# Edits to an antibody Fv directed at a bacterial polyketide cyclase/dehydrase

Target, a bacterial polyketide cyclase/dehydrase: MSKVSMSTRIDASANQVWKVLSDFNGIPVFVDAFEKSTMEGLGVGAVRSLTLKSGGPPIVEKLERIDELAKTLSYSIVTSPLPLKDYFSTVEVIDLGSGQCEVKWYSTFEPKDVPEAEAVKIVEGVYTGGFEGLKKLFGAKLLK

Starting Fv, with heavy (HC) and light (LC) chains each numbered sequentially: VH: QVQLLESGAVLARPGTSVKISCKASGFSLTDRFMHWVKQRPGQGLEWIGGNDAGDGEPMYDPKFQGRVTITADTSTSTVFMELSSLRSEDTAVYYCARTQAISLDYWGQGTLVTVSS VL: DIQMTQSPSSLSASVGDRVTITCKASQDIRKLLSWYQQKPEKAPKSLIYYADSLEDGVPSRFSGSGSGTDYTLTISSLQPEDFATYYCLQPGWDTPTFGGGTKVEIK

Computed backbone of the complex, before any changes:
Amino acid sequence: MSKVSMSTRIDASANQVWKVLSDFNGIPVFVDAFEKSTMEGLGVGAVRSLTLKSGGPPIVEKLERIDELAKTLSYSIVTSPLPLKDYFSTVEVIDLGSGQCEVKWYSTFEPKDVPEAEAVKIVEGVYTGGFEGLKKLFGAKLLK
Amino acid sequence: QVQLLESGAVLARPGTSVKISCKASGFSLTDRFMHWVKQRPGQGLEWIGGNDAGDGEPMYDPKFQGRVTITADTSTSTVFMELSSLRSEDTAVYYCARTQAISLDYWGQGTLVTVSS
Amino acid sequence: DIQMTQSPSSLSASVGDRVTITCKASQDIRKLLSWYQQKPEKAPKSLIYYADSLEDGVPSRFSGSGSGTDYTLTISSLQPEDFATYYCLQPGWDTPTFGGGTKVEIK
Repeated sequence: MSKVSMSTRIDASANQVWKVLSDFNGIPVFVDAFEKSTMEGLGVGAVRSLTLKSGGPPIVEKLERIDELAKTLSYSIVTSPLPLKDYFSTVEVIDLGSGQCEVKWYSTFEPKDVPEAEAVKIVEGVYTGGFEGLKKLFGAKLLK
Repeated sequence: QVQLLESGAVLARPGTSVKISCKASGFSLTDRFMHWVKQRPGQGLEWIGGNDAGDGEPMYDPKFQGRVTITADTSTSTVFMELSSLRSEDTAVYYCARTQAISLDYWGQGTLVTVSS
Repeated sequence: DIQMTQSPSSLSASVGDRVTITCKASQDIRKLLSWYQQKPEKAPKSLIYYADSLEDGVPSRFSGSGSGTDYTLTISSLQPEDFATYYCLQPGWDTPTFGGGTKVEIK
């Protein structure tokens, strides 16, 4: 079982950051690798289909859990061109007070036909890109 | 408590310059993009420009490019907007505002600039 | 530049009425839209961010909706303090742009 756990500090309130993160169909707003998202269903069990800017088959993901009070959301991959299987991921927003929060993004998975180090690097790259996108969105710079 | 306090009203002649200030408290200027917004009497809101005191690179609406200069002094927690070659259509209230969570969450009280002969 | 078309430019309503204001963007803005209330001689006040999320302290009679290019601010039961001018803003992939404003007046 491979694991990735990463976190970042966002200079915005936990409530505001959570509103963006909990919009399951809205992930392209802060993950630049995605061109668009379409979604079937509402709430737990909803399935989003993510179109990559690089082309190729979409990443299809299912919302497994959402907890508004704890500010946690968990999802799994249904189908993907990425070399991963049994991917399960959680995003959590932790209030730090004073208009700041911490975003934790962690997952478990198995490599699919690649070394573990390569699979881990792919997942870390996605989370790094997502954190950079969140920082632009909430860090007060104009979007470009 | 976040607060933006702008400098007082200005009466200016055409062709001169004005420099107005926006003093920030309750946050660090290096953590936020600061905006300037114009509102002519009875008119809507118009974005002028802004800057991030952390990287020092201002951005301007093309309509104001060349006449407006936005600067910051992090030691006094103050943002400035200087508008040159004043014209009658520059008579307006000028607001500073802070970006937060993809909105402008705190606004200064506005600075009235009146350009008259 | 992204053009923001706000409508209507003004409306008359009574206390208790449901009021609906729209903003249309010239391109998809991915819910990056905020709403502001401005009373005469006051600075604008942020009401809604990310199209549909209320700022702290904003009454629940205010709501936002929309996606893509079409966005709506709704006041479910207009109160005396709600007579004001309302603006939408897209915060900008290039230049932030405001809608033209909607003045809500007493009927």

All structures and outcomes described here were predicted by computation, and none was measured.

## 1. LC Ser53→Ala

LC Ser53→Ala, in CDR-L2, greatly increased predicted affinity over the starting design. Both serine and alanine rested against Lys19 on a target helix, so the contacts did not explain the size of the gain. A methyl group may simply have suited the aliphatic stem of the lysine better than a hydroxyl did. This variant became the reference, the design on which further edits were built and judged.

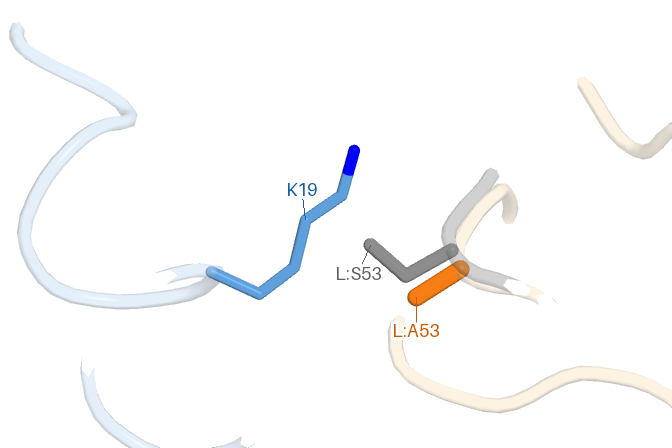
LC Ser53→Ala beside target Lys19, with the old side chain in gray, the new one in orange and target residues in blue. Only one of the repeated predictions is pictured each time, with dashes for its possible hydrogen bonds; the description keeps to bonds found in a majority of the models.

## 2. HC Asp31→Lys

HC Asp31→Lys, in CDR-H1, left computed binding about the same. The aspartate had lain near the like charge of target Asp11, a loop residue, and the lysine formed a salt bridge with it. Charge pairs exposed to water often contribute little, which may explain the lack of benefit. The reference was unchanged.

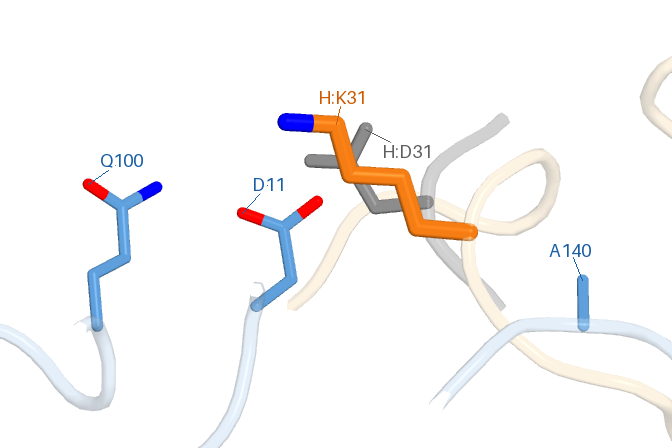
HC Asp31→Lys with target Asp11, Gln100 and Ala140.

## 3. LC Tyr49→Leu

The framework edit LC Tyr49→Leu was expected to reduce affinity sharply. Leucine touched target Gln16 as tyrosine had, but the surrounding contacts shifted. Hydrogen bonds appeared from HC Gln100 to the target Asp11 backbone and from LC Glu55 to target Gln16. Meanwhile, HC Ala101 lost contact with target Gln16, LC Leu32 with target Leu137, and LC Arg30 no longer bonded to the target Pro28 backbone. The aromatic ring may have helped seat both chains, and it was retained.

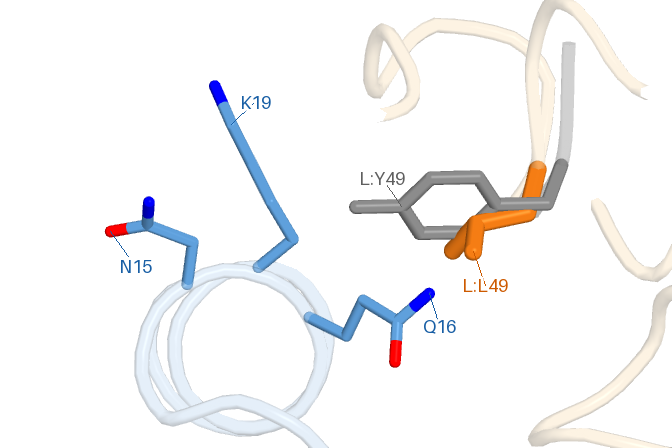
LC Tyr49→Leu with target Asn15, Gln16 and Lys19.

## 4. HC Phe33→Leu

With HC Phe33→Leu, in CDR-H1, computed binding went down steeply. Phenylalanine had lain against Ala140 and Leu142 in the target's C-terminal loop, whereas leucine made no consistent contact. Packing of HC Met59 on target Leu142 and of LC Leu32 on target Leu137 also disappeared. In this setting, leucine apparently preserved hydrophobicity without preserving fit. The edit was dropped.

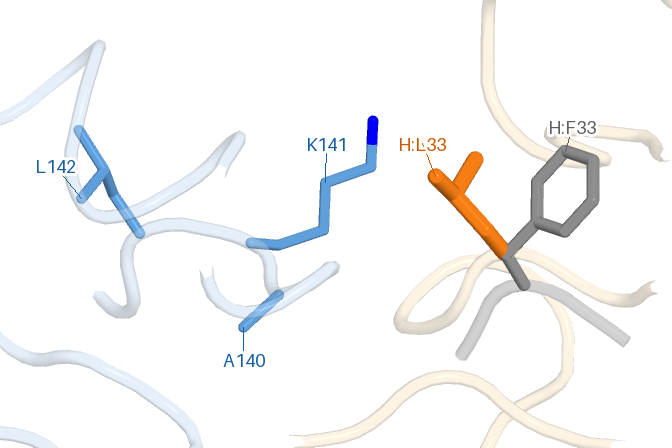
HC Phe33→Leu with target Ala140, Lys141 and Leu142.

## 5. HC Asp31→Lys, HC Thr99→Phe and LC Arg30→Lys

Together, HC Asp31→Lys, HC Thr99→Phe and LC Arg30→Lys increased predicted affinity. In CDR-H3, HC Thr99 had only grazed target Gly139, while phenylalanine packed against both Gly139 and Leu137, where a target helix ends. HC Lys31 contacted target Asp11 and formed a salt bridge with it. In CDR-L1, LC Lys30 lay against target Pro28 and Val29, giving up the arginine's hydrogen bonds to the backbone of target Pro28 and Glu35.

Elsewhere, HC Arg32 bonded to the target Phe138 backbone, HC Ile102 formed a main-chain hydrogen bond with target Leu137, and LC Tyr50 reached target Lys19. The salt bridge from HC Asp52 to target Lys141 was lost. HC Asp31→Lys alone had been neutral, but this comparison could not apportion the gain. All three edits entered the new reference.

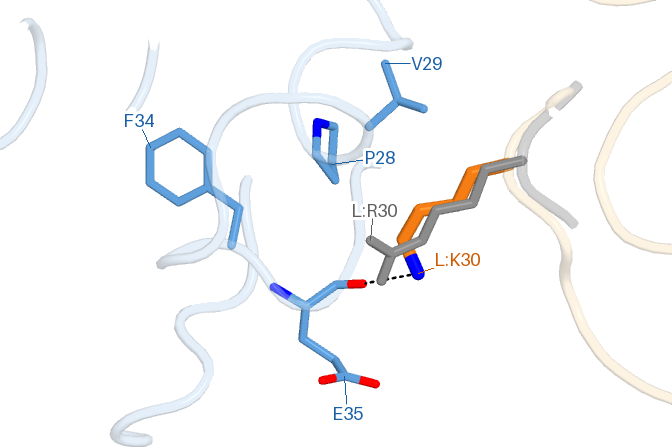
LC Arg30→Lys with target Pro28, Val29, Phe34 and Glu35.

## 6. HC Met59→Trp

Predicted affinity decreased with HC Met59→Trp, in CDR-H2. Methionine had no persistent target contact in this reference, and tryptophan made none either. HC Phe33 gained packing on target Gly139, but HC Arg32 lost its hydrogen bond to the target Phe138 backbone. The bulky indole may therefore have disturbed neighboring residues without adding a contact of its own. Methionine stayed.

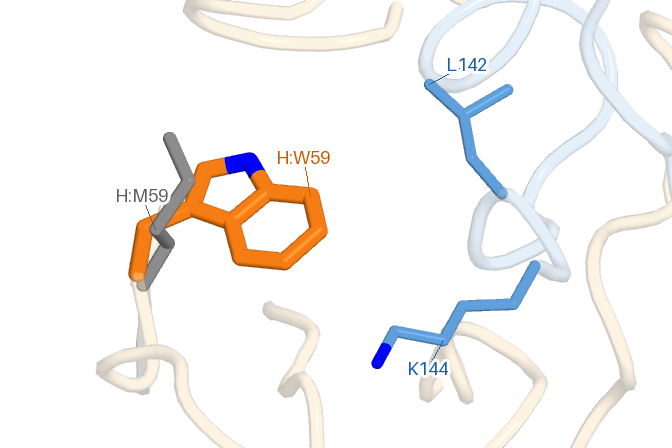
HC Met59→Trp with target Leu142 and Lys144.

## 7. LC Lys31→Tyr

LC Lys31→Tyr, in CDR-L1, caused a large fall in computed binding. The lysine had formed a salt bridge with target Asp23, which uncharged tyrosine could not reproduce. The variant could not be placed reliably on the target, so its contacts were unknown and the lost charge pair was only a plausible cause. The reference kept lysine.

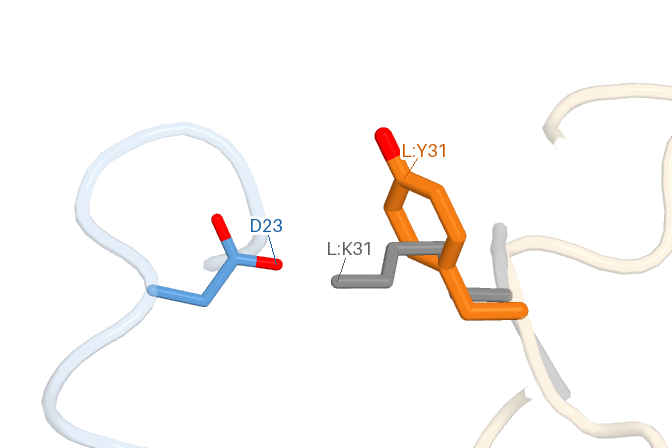
LC Lys31→Tyr with target Asp23.

## 8. HC Phe33→Val

HC Phe33→Val was expected to enhance affinity. In this reference, phenylalanine only brushed target Gly139. Valine packed against target Gly139, Lys141 and Leu142, and its backbone hydrogen-bonded to that of Gly139. The HC Glu57 backbone also bonded to target Lys144, and LC Trp93 reached target Val29, although HC Lys31 lost its salt bridge to target Asp11.

The compact, β-branched side chain may have let the two backbones approach. Leucine had been tested before HC Phe99 and its accompanying edits were present, so the contrast could reflect context as well as shape. This variant became the reference.

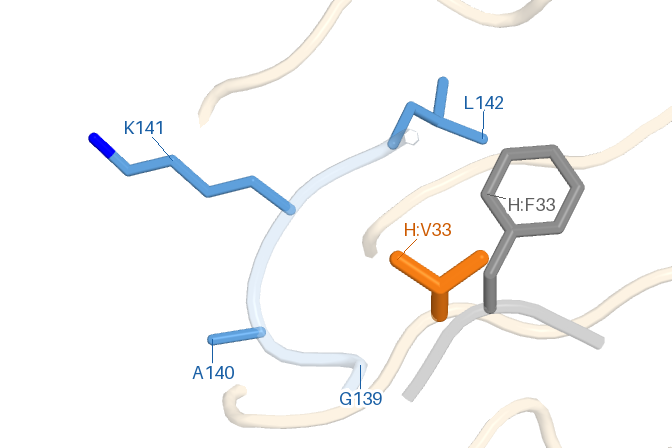
HC Phe33→Val with target Gly139, Ala140, Lys141 and Leu142.

## 9. LC Asp94→Ser

Predicted affinity was essentially unchanged by LC Asp94→Ser, in CDR-L3. Neither residue touched the target consistently, so removing the charge presumably had little to act on. The edit was not adopted.

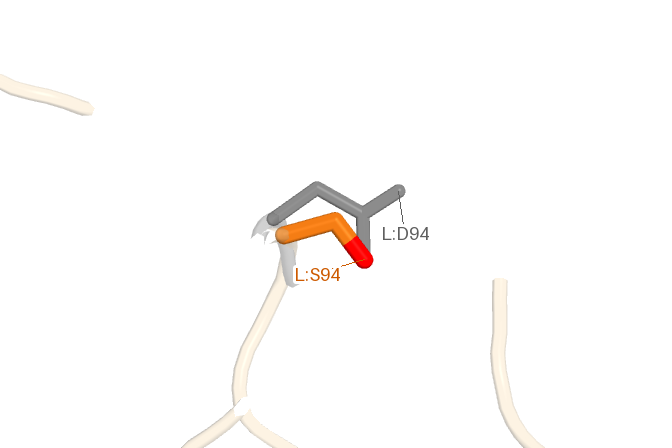
LC Asp94→Ser, with no target residue near enough to be drawn.

## 10. HC Phe99→Thr

Computed binding went down markedly with the reversion HC Phe99→Thr. Threonine did not maintain the ring's packing on target Leu137 and Gly139. HC Arg32 lost its bond to the target Phe138 backbone, and HC Val33 shifted its packing and main-chain hydrogen bond from target Gly139 to Ala140. This single edit isolated the value of phenylalanine, which appeared both to cover the helix end and to hold the following loop in register with CDR-H1. Phenylalanine was kept.

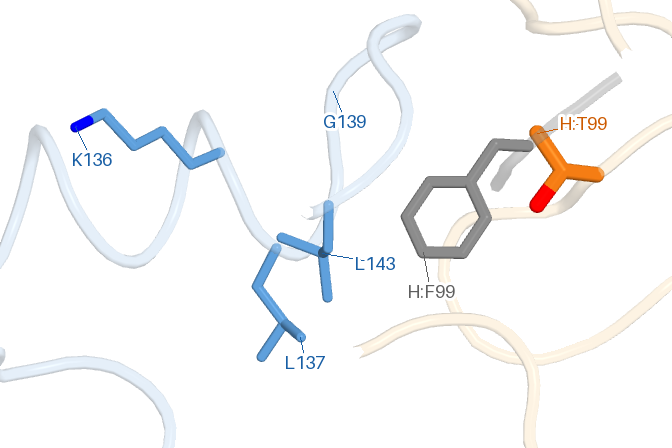
HC Phe99→Thr with target Lys136, Leu137, Gly139 and Leu143.

## 11. HC Arg32→Ser

HC Arg32→Ser, in CDR-H1, lowered predicted affinity. Arginine had packed on target Asp11 and hydrogen-bonded to the backbone of both Asp11 and Phe138, whereas serine scarcely reached target Gly139. HC Gln100 took over those backbone bonds but gave up its own to target Gln16. Contacts from HC Val33 to target Gly139 and from HC Glu57 to target Lys144 were also lost. A long hydrogen-bond donor seemed better suited to spanning this site, and arginine remained.

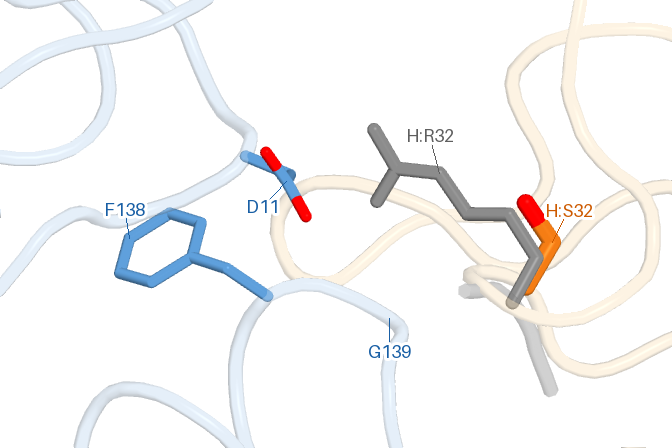
HC Arg32→Ser with target Asp11, Phe138 and Gly139.

## 12. HC Asn51→Tyr

HC Asn51→Tyr, in CDR-H2, had no appreciable effect on computed binding. Both residues made only marginal contact with target Leu142. HC Asp52 gained packing on that leucine while HC Glu57 lost its backbone bond to target Lys144, changes that may have offset each other. The reference stood.

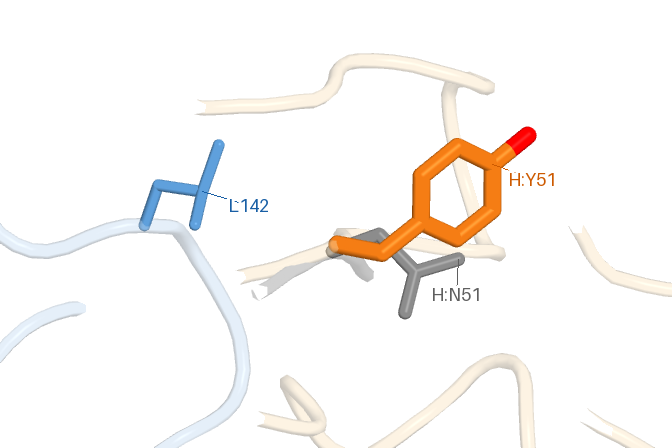
HC Asn51→Tyr with target Leu142.

## 13. LC Trp93→Val

With LC Trp93→Val, in CDR-L3, predicted affinity held roughly level. Tryptophan had lain against target Val29, Leu143 and Lys144, and valine kept none of these contacts reliably. The contacts did not explain this tolerance, although it suggested that the indole's packing added little net benefit. The edit was not carried forward.

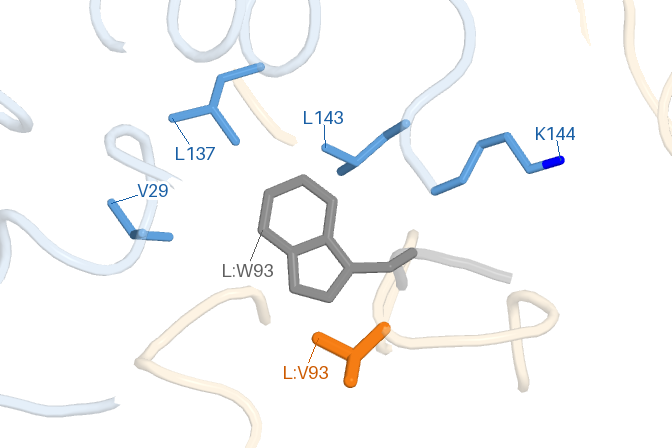
LC Trp93→Val with target Val29, Leu137, Leu143 and Lys144.

## 14. HC Phe99→Ile, HC Gln100→Met and LC Trp93→Phe

The combination of HC Phe99→Ile, HC Gln100→Met and LC Trp93→Phe was expected to reduce affinity substantially. HC Ile99 lost the packing on target Leu137 and Gly139. HC Met100 lacked glutamine's hydrogen bond to target Gln16 and only skimmed target Asp11, Ala12 and Gln16. LC Phe93 retained faint contact with target Leu143 and Lys144.

HC Asp52 regained its salt bridge to target Lys141, and LC Tyr49 reached target Lys19. However, HC Arg32, Val33 and Glu57 lost contacts with target Phe138, Gly139 and Lys144, respectively. The pattern partly resembled variant 10, making HC position 99 a likely contributor, but no edit was isolated. None was kept.

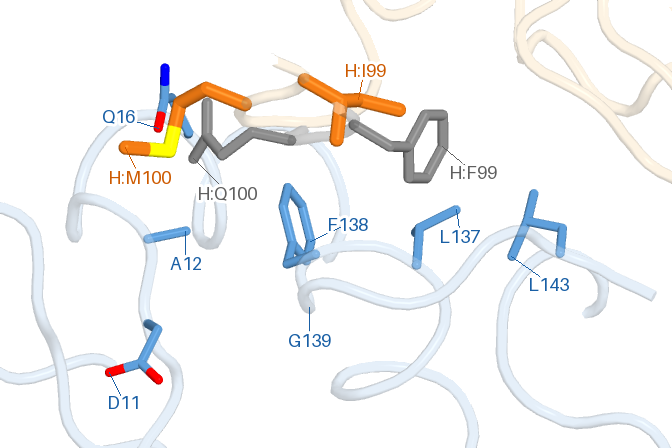
HC Gln100→Met and HC Phe99→Ile with target Asp11, Ala12, Gln16, Leu137, Phe138, Gly139 and Leu143.

## Final design and target preferences

Variant 8 was the best overall, with a confidently modelled interface and far higher predicted affinity than the starting design. It carried HC Asp31→Lys, HC Phe33→Val, HC Thr99→Phe, LC Arg30→Lys and LC Ser53→Ala.

Final sequence: VH: QVQLLESGAVLARPGTSVKISCKASGFSLTKRVMHWVKQRPGQGLEWIGGNDAGDGEPMYDPKFQGRVTITADTSTSTVFMELSSLRSEDTAVYYCARFQAISLDYWGQGTLVTVSS VL: DIQMTQSPSSLSASVGDRVTITCKASQDIKKLLSWYQQKPEKAPKSLIYYADALEDGVPSRFSGSGSGTDYTLTISSLQPEDFATYYCLQPGWDTPTFGGGTKVEIK

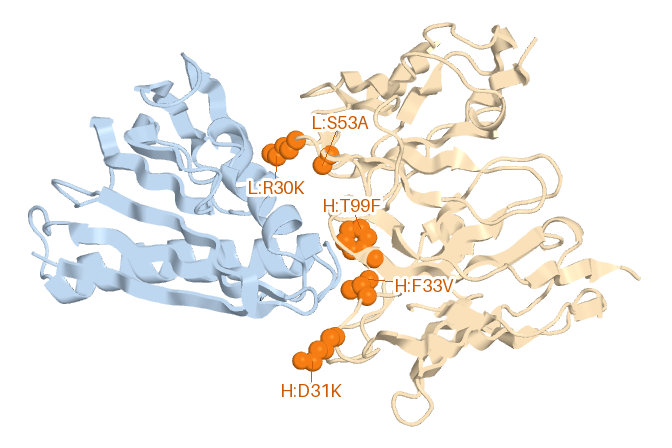
The final complex, with the target in pale blue, the binder in pale orange and side chains that differ from the start as orange spheres.

The predictions favored a close fit along target Leu137 to Leu142, combining packing with hydrogen bonds to the backbone. This called for an aromatic ring at HC 99, a compact valine at HC 33 alongside that ring, and a long donor such as arginine at HC 32. Around target Gln16, Lys19 and Asp23, they favored tyrosine at LC 49, a small nonpolar residue at LC 53 and a positive charge at LC 31. HC Gln100 and LC Tyr50 added hydrogen bonds there, though neither was tested alone.

HC 51, LC 93 and LC 94 tolerated the single edits tried. Charge reversal at HC 31 alone brought no predicted gain, and that lysine ended near the like charge of target Arg9. The predictions argued against replacing the rings at HC 99 or LC 49 with smaller side chains, shortening HC Arg32, exchanging LC Lys31 for an uncharged aromatic, or adding bulk at HC 59.